Changing a nanobody against a putative ester cyclase

The target is a putative ester cyclase from Kribbella, possibly one domain of the protein: MDHETAEDFYRRYMERCNAHRFDELDEFVHQDVRINDEPAGLDQYAAGLRAMVAPFVDYRWQVLELLVDGDRLAARFNDTGVLRDGRKLETQEFAVYHLDDGKIAEVRGVWVKADTSVLNQLDDA

The starting binder is a nanobody: QVQLVESGGGLVQVGGSLRLSCVVSGSTINNAVIGWYRQAPGKRREMVADILMFGMTIYAGSVKGRFTISRDNAKKTSYLQMNNVKPEDTGVYYCRLASDSAYWGQGTQVTVSS

Structure prediction before any mutation:
Amino acid sequence: MDHETAEDFYRRYMERCNAHRFDELDEFVHQDVRINDEPAGLDQYAAGLRAMVAPFVDYRWQVLELLVDGDRLAARFNDTGVLRDGRKLETQEFAVYHLDDGKIAEVRGVWVKADTSVLNQLDDA
Amino acid sequence: QVQLVESGGGLVQVGGSLRLSCVVSGSTINNAVIGWYRQAPGKRREMVADILMFGMTIYAGSVKGRFTISRDNAKKTSYLQMNNVKPEDTGVYYCRLASDSAYWGQGTQVTVSS
């Protein structure tokens, strides 16, 4: 997959994720997707994303960087979320993907460990 | 048949500590959201702490700095370390696993006495 096609694919995928339309990921993600080296499947992947955003009134992934090498993608994000009590979260996330036949077949993700107690406090004094 | 079993609840004095455990059977926890919720009498069940899909942790404001969530994927176990407990921490603590569906344990009672 060339770089421009991969960027368009990933942009559309992230738009779907940021719309929180996790039951409509079959366009981008294989039914047999693996997560962090474990068999999972699309239903588990979608449920995980739903559960991830559920504590938040709003949650967004902002792509800061996308690297493409053939059928592999690596993305760095700034994740922002607003909890129901108004506290704001901001952290970075990395994900590495392997595409097979134009869809995500593997994903490995990690967030950058920061002092989440500081990030979970509102700095609005 | 995914099952979650909480343990470690009981009576604890104000300012004390308690460690809750949640053992999961019938599923891996490696790729799941796993967390702890609590319900005091007459109140809604509320989130206490969650470990999200890629390991990010979030805490309710009322427990931040006092409670720590962790997990051991090999043992299929999540832990909630409760330090400096307060009377308002009294309630039934439930483990929650979100994988292909949402699963709940039966709960463990924590009672903070003055």
């Amino acid at each position: 997959m060339d770089h421009e096609t991969a960027e368009d694919f990933y942009r559309r995928y992230m738009e779907r994720c940021n719309a929180h339309r996790f039951d409509e990921l079959d366009e981008f993600v294989h039914q047999d997707v693996r997560i962090n080296d474990e068999p999972a499947g699309l239903d588990q992947y979608a449920a995980g994303l739903r559960a991830m955003v559920a504590p938040f009134v709003d949650y967004r992934w902002q792509v800061l960087e996308l690297l493409v090498d053939g059928d592999r993608l690596a993305a760095r994000f700034n994740d922002t979320g607003v909890l129901r009590d108004g506290r704001k979260l901001e952290t970075q996330e990395f994900a590495v993907y392997h595409l097979d036949d134009g869809k995500i077949a593997e994903v490995r993700g990690v967030w950058v460990k920061a002092d989440t107690s500081v990030l979970n406090q509102l700095d609005d004094a | 048949q995914v099952q979650l079993v909480e343990s470690g609840g009981g009576l604890v004095q104000v300012g004390g500590s308690l460690r809750l455990s949640c053992v999961v059977s019938g599923s891996t926890i490696n790729n799941a959201v796993i967390g702890w919720y609590r319900q005091a009498p007459g109140k809604r069940r509320e989130m206490v702490a969650d470990i999200l899909m890629f390991g990010m942790t979030i805490y309710a404001g009322s427990v931040k700095g006092r409670f720590t969530i962790s997990r051991d994927n090999a043992k299929k176990t999540s832990y909630l370390q409760m330090n400096n407990v307060k009377p308002e921490d009294t309630g039934v603590y439930y483990c929650r696993l979100a994988s292909d569906s949402a699963y709940w344990g039966q709960g463990t009672q924590v009672t903070v006495s003055s």

Residues are numbered sequentially along each chain, with no antibody scheme. The site includes a target helix carrying Gln44, Ala47, Ala51 and Met52, loops carrying Ile35, Glu38 and Phe56, and a strand carrying Trp111. The starting binder meets it mainly through two loops, CDR1 and CDR2.

Nothing here is measured in a lab: the structures and the effect of every change are computed. All mutations are in the binder, and each variant is compared with the baseline, the best design up to that point.

The first variant combines p.Asn30Thr and p.Asn31Asp in CDR1. Asn30 hydrogen-bonds to target Glu38, while Asn31 bonds to the backbone of target Ile35 and rests against both residues. Predicted affinity decreases, and no reliable binding arrangement emerges. Aspartate may be unwelcome beside acidic Glu38, but either mutation could be responsible.

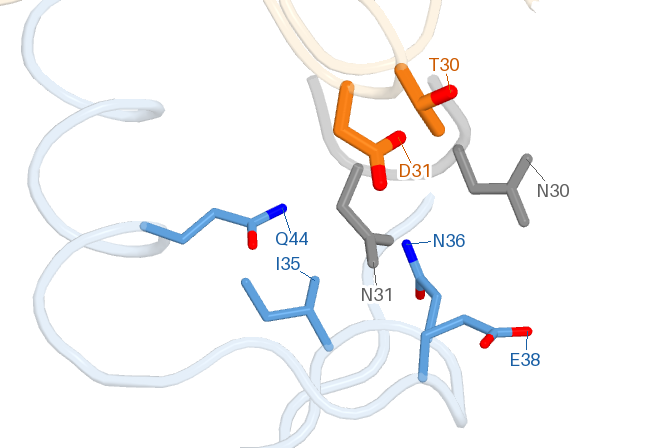
Mutations p.Asn30Thr and p.Asn31Asp near target Ile35 and Glu38, with old side chains in gray, new ones in orange and target residues in blue. The close-ups each come from a single predicted structure, whose polar contacts are dashed; only those that persist from model to model count as bonds in the text.

In CDR2, p.Tyr59Ile replaces a tyrosine that only grazes target Arg87. This is a poorer predicted binder, and its placement is uncertain. So faint a contact does not explain the loss.

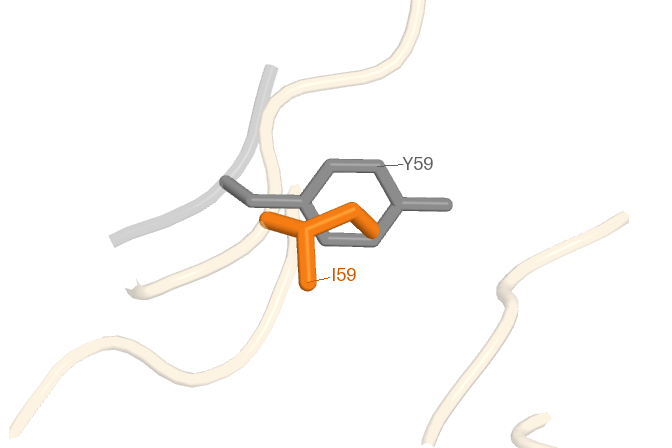
Mutation p.Tyr59Ile, with no target residue near enough to be drawn.

The CDR3 mutation p.Asp100Thr removes a charge from a residue that brushes target Ala47. The predicted effect is neutral. Threonine makes an equally marginal contact with target Asp43, suggesting that this position contributes little. The starting design remains the baseline.

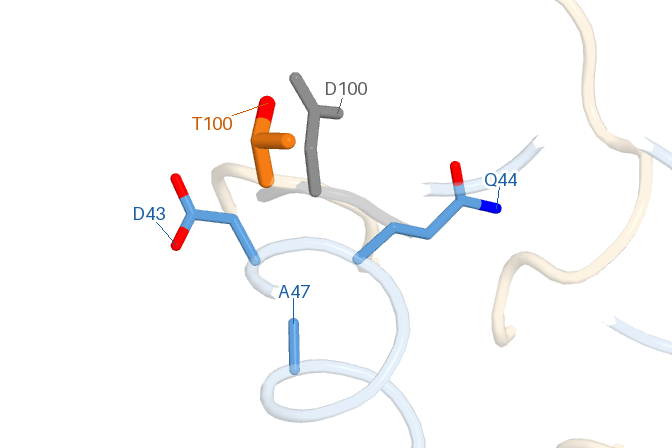
Mutation p.Asp100Thr beside target Asp43, Gln44 and Ala47.

With p.Met56Ile, CDR2 gives up a methionine that lies against target Trp111. Predicted affinity decreases, and the variant cannot be positioned with confidence. Both side chains are hydrophobic, so shape may be the issue: isoleucine branches near the backbone and lacks methionine's flexible reach.

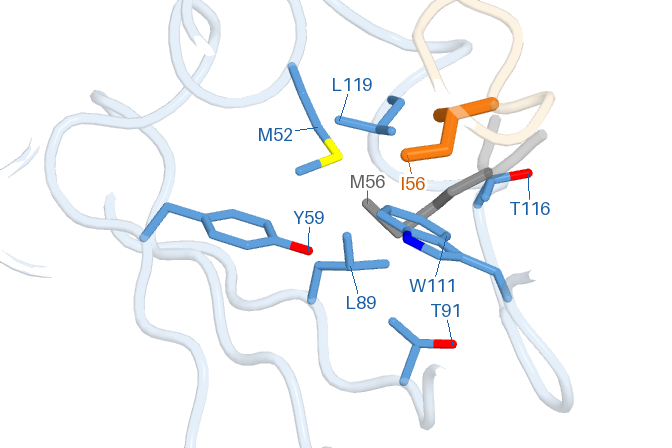
Mutation p.Met56Ile among target Met52, Leu89 and Trp111.

The pair p.Asn30Phe and p.Asn31Leu puts hydrophobic side chains in place of the asparagines that hydrogen-bond to target Glu38 and Ile35. Predicted affinity increases greatly, and this becomes the baseline. Phe30 covers target Ile35, Glu38 and Ala40, while Leu31 meets Ile35 and Gln44. The binder also shifts, adding CDR2 contacts with target Met52, Phe56 and Leu83. Burying nonpolar surface, including the carbon portions of polar side chains, seems worth more here than the original hydrogen bonds. The credit belongs to the pair.

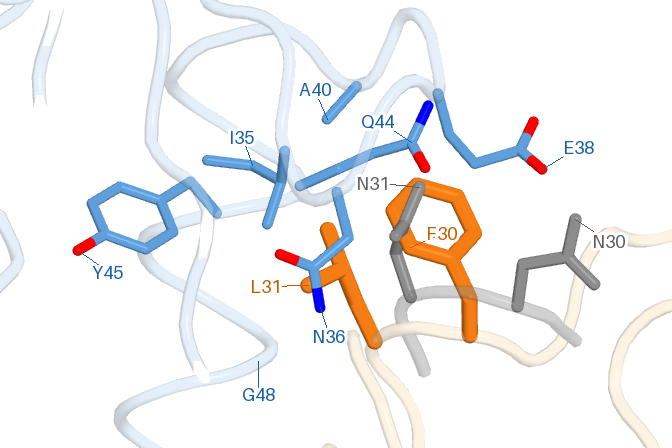
Mutations p.Asn30Phe and p.Asn31Leu near target Ile35, Glu38, Ala40 and Gln44.

Next come p.Leu52Phe in CDR2 and p.Asp100Arg in CDR3. Leu52 sits against target Met52, Phe56 and Trp111, and Asp100 hardly reaches target Ala47. The predicted effect is positive, so both are carried forward. Phe52 keeps the leucine's partners and adds target Pro55, while Arg100 only skims target Asp43 and Ala47. A ring filling the hydrophobic patch more fully is plausible, though the charge reversal near Asp43 could also help.

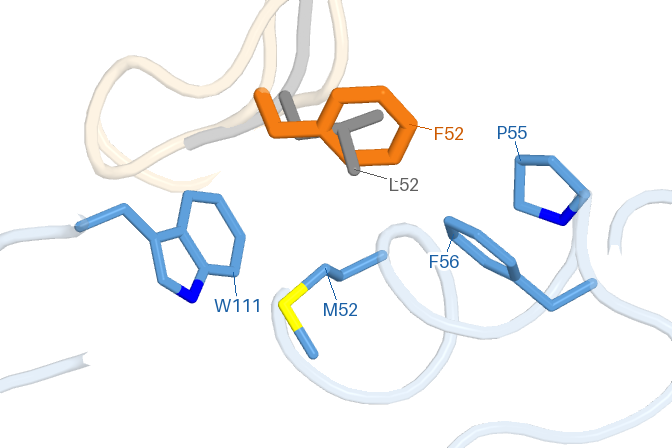
Mutation p.Leu52Phe with target Met52, Pro55, Phe56 and Trp111.

Both new phenylalanines change in p.Phe30Thr with p.Phe52Trp. In this baseline, Phe30 contacts target Glu38 and Ala40, and Phe52 contacts target Met52, Pro55, Phe56 and Trp111. The result is a much poorer predicted binder. Thr30 retains only Glu38, Trp52 trades Pro55 for target Tyr59, and binder Ile58 loses target Leu83. Threonine may cover too little surface, or tryptophan may be too bulky.

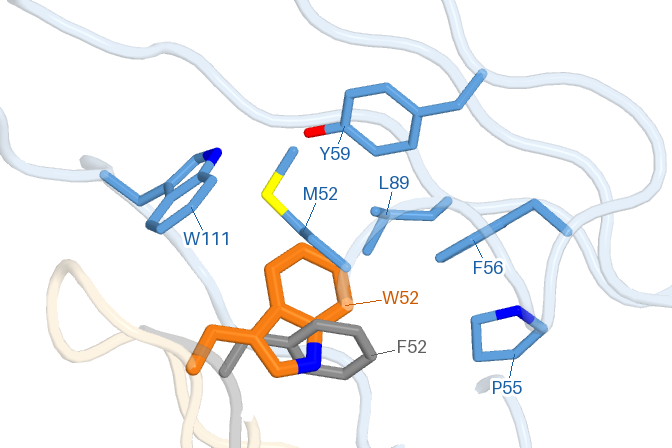
Mutation p.Phe52Trp with target Met52, Pro55, Phe56, Tyr59 and Trp111.

Another variant joins p.Phe54Asn in CDR2 to p.Ala98Leu in CDR3. Phe54 spans target Ile35, Asn36, Gly109 and Trp111, whereas Ala98 scarcely meets target Ala51. Predicted affinity is essentially unchanged, and the baseline stays. Asn54 keeps only Trp111, which binder Phe52 and Met56 both lose, but Leu98 now presses against Ala51. A gain may offset a loss, or neither mutation may matter much.

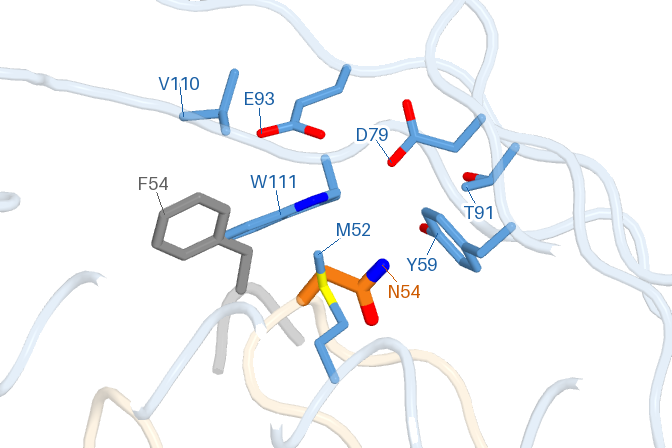
Mutation p.Phe54Asn near target Glu93, Val110 and Trp111.

On its own, p.Ile58Gln makes a CDR2 position polar where isoleucine nestles against target Phe56 and Leu83. Predicted affinity decreases sharply. The binder shifts, Gln58 ends up against target Leu122, and CDR1 exchanges its contacts with target Glu38, Ala40 and Gln44 for others. Isoleucine's grip on the hydrophobic pair probably helps hold the whole binder in position.

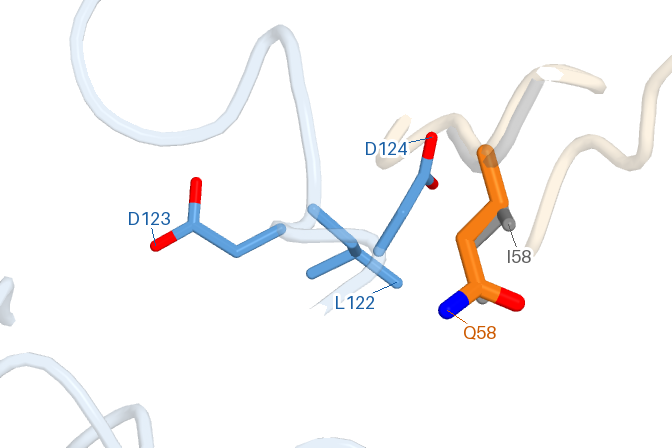
Mutation p.Ile58Gln near target Leu122, Asp123 and Asp124, with the old binder overlaid on the new pose.

Back in CDR1, p.Leu31Lys introduces a positive charge where leucine contacts target Ile35 and Gln44. The predicted effect is strongly negative, with no dependable model of the complex. A likely reason is the cost of stripping water from a charged group against a largely nonpolar surface.

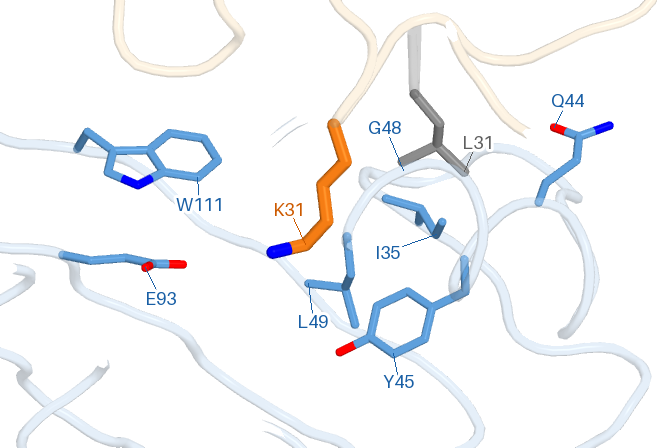
Mutation p.Leu31Lys near target Ile35, Gln44 and Tyr45.

The mutation p.Gly55Asp adds a side chain to a CDR2 position that just grazes target Trp111. This is a better predicted binder and the new baseline. Asp55 has no consistent target contact, and binder Phe52 loses Trp111, so the contacts do not account for the gain. An effect on loop shape is possible.

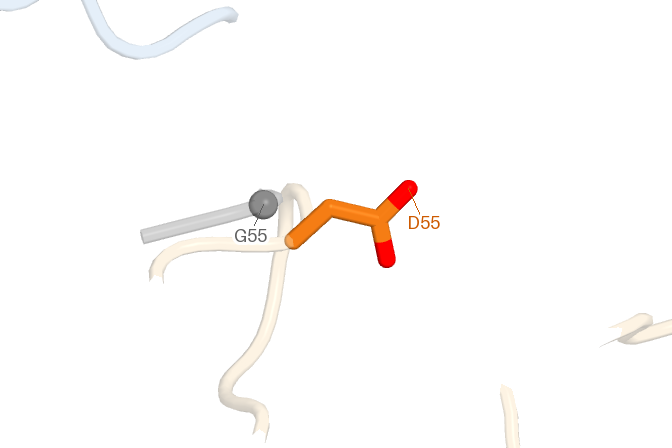
Mutation p.Gly55Asp, with no target residue within drawing range.

On this baseline, p.Ile58Gln is tried again, with Ile58 now contacting target Phe56, Leu83 and Leu122. Once more, predicted affinity decreases steeply. Glutamine holds on to Leu83 alone. The same result in two backgrounds supports the inference that this patch needs a nonpolar partner.

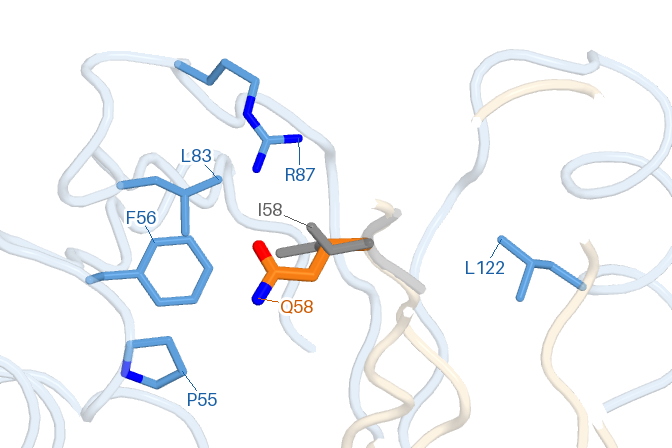
Mutation p.Ile58Gln with target Phe56, Leu83 and Leu122.

Two charges enter CDR1 with p.Thr28Arg and p.Leu31Asp. Thr28 hydrogen-bonds to target Gln44, and Leu31 leans on target Ile35 and Gln44. The predicted effect is large and negative. Arg28 bonds to the backbone of target Pro39 and Ala40, and Asp31 bonds to Gln44, but binder residues 30 and 31 both lose Ile35. The new hydrogen bonds apparently cannot compensate. This fits the lysine result at position 31, although Arg28 may share the blame.

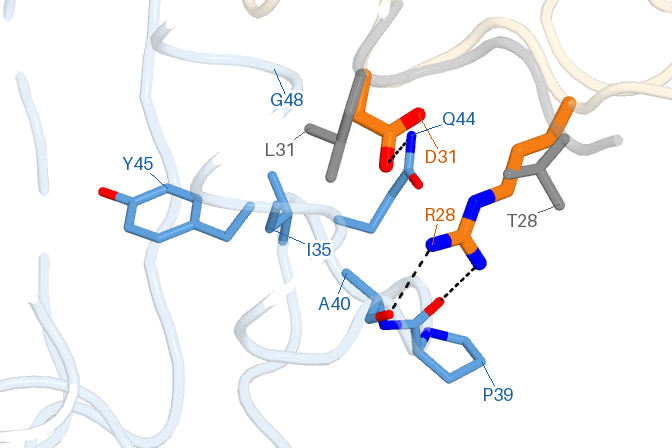
Mutations p.Thr28Arg and p.Leu31Asp near target Ile35, Pro39, Ala40 and Gln44.

In CDR3, p.Ser99Leu enlarges a serine that makes only glancing contact with target Ala47 and Ala51. Predicted affinity increases, and the mutation joins the baseline. Leu99 settles onto Ala47, while binder Phe30 swaps target Ile35 for Gln44. Alanine's small methyl group leaves room on the helix, which leucine probably fills better than serine.

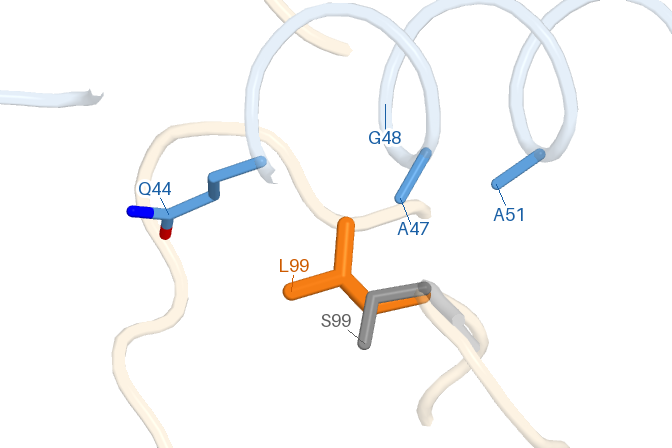
Mutation p.Ser99Leu beside target Gln44, Ala47, Gly48 and Ala51.

The single mutation p.Phe52Asn removes the CDR2 ring that covers target Met52, Pro55 and Phe56. It gives a far poorer predicted binder. Asn52 reaches only Met52, and binder Phe54 loses target Ile35 and Asn36. A small polar side chain seems unable to cover this hydrophobic patch or keep the neighboring contacts in place.

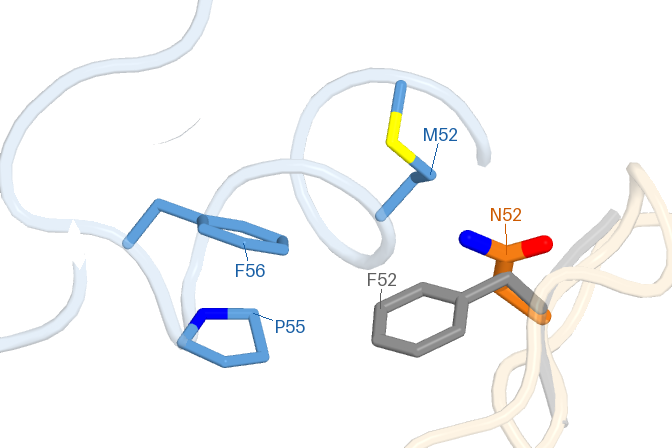
Mutation p.Phe52Asn with target Met52, Pro55 and Phe56.

Two hydrophobic residues grow with p.Val33Ile in CDR1 and p.Phe54Trp in CDR2. Val33 rests on target Ala51, and Phe54 on target Ile35, Asn36, Gly109, Val110 and Trp111. Predicted affinity decreases. Both replacements keep those partners, Ile33 adds target Pro55, and Trp54 adds a hydrogen bond to target Glu93. The contacts leave the decline unexplained, though crowding at either position is possible.

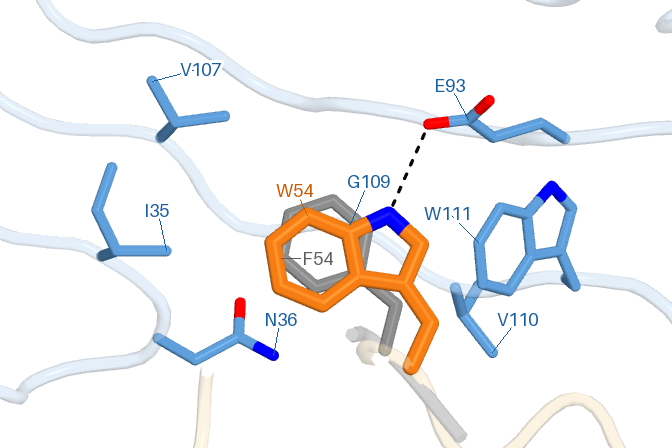
Mutation p.Phe54Trp near target Ile35, Asn36, Glu93 and Trp111.

The best design carries p.Asn30Phe, p.Asn31Leu, p.Leu52Phe, p.Gly55Asp, p.Ser99Leu and p.Asp100Arg. It is a much better predicted binder than the start, with a confidently modelled interface: QVQLVESGGGLVQVGGSLRLSCVVSGSTIFLAVIGWYRQAPGKRREMVADIFMFDMTIYAGSVKGRFTISRDNAKKTSYLQMNNVKPEDTGVYYCRLALRSAYWGQGTQVTVSS

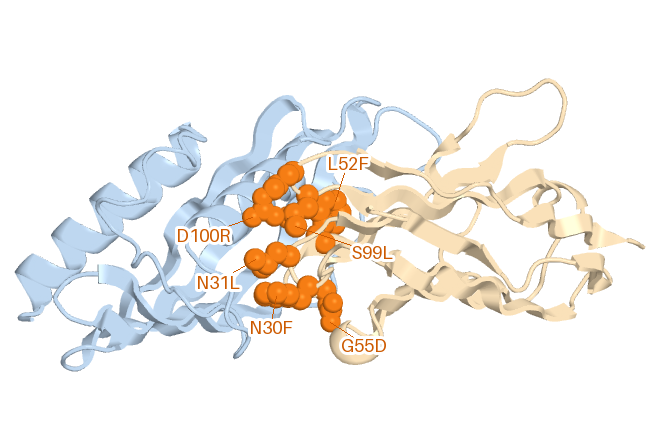
The final complex, with the target in pale blue, the binder in pale orange and the side chains that differ from the start as orange spheres.

For this target, the predictions favor well-fitted hydrophobic side chains across all three binder loops. In CDR1, that means Phe30 and Leu31 together over target Ile35, Glu38, Ala40 and Gln44. In CDR2, it means Phe52 on target Met52, Pro55 and Phe56, flexible Met56 by target Trp111, and Ile58 against target Phe56, Leu83 and Leu89. In CDR3, it means Leu99 on target Ala47. Binder Asp55 and Tyr59 are also preferred, for less obvious reasons.

Polar contacts accompany this core in the final model: binder Thr28 hydrogen-bonds to target Gln44, and binder Lys64 forms a salt bridge with target Asp115. Neither is tested alone.

The predictions argue against charge at binder position 31, polar replacements at 52 and 58, and isoleucine at 56. Extra bulk also calls for caution, since both variants that include a new tryptophan, at 52 or 54, are poorer predicted binders.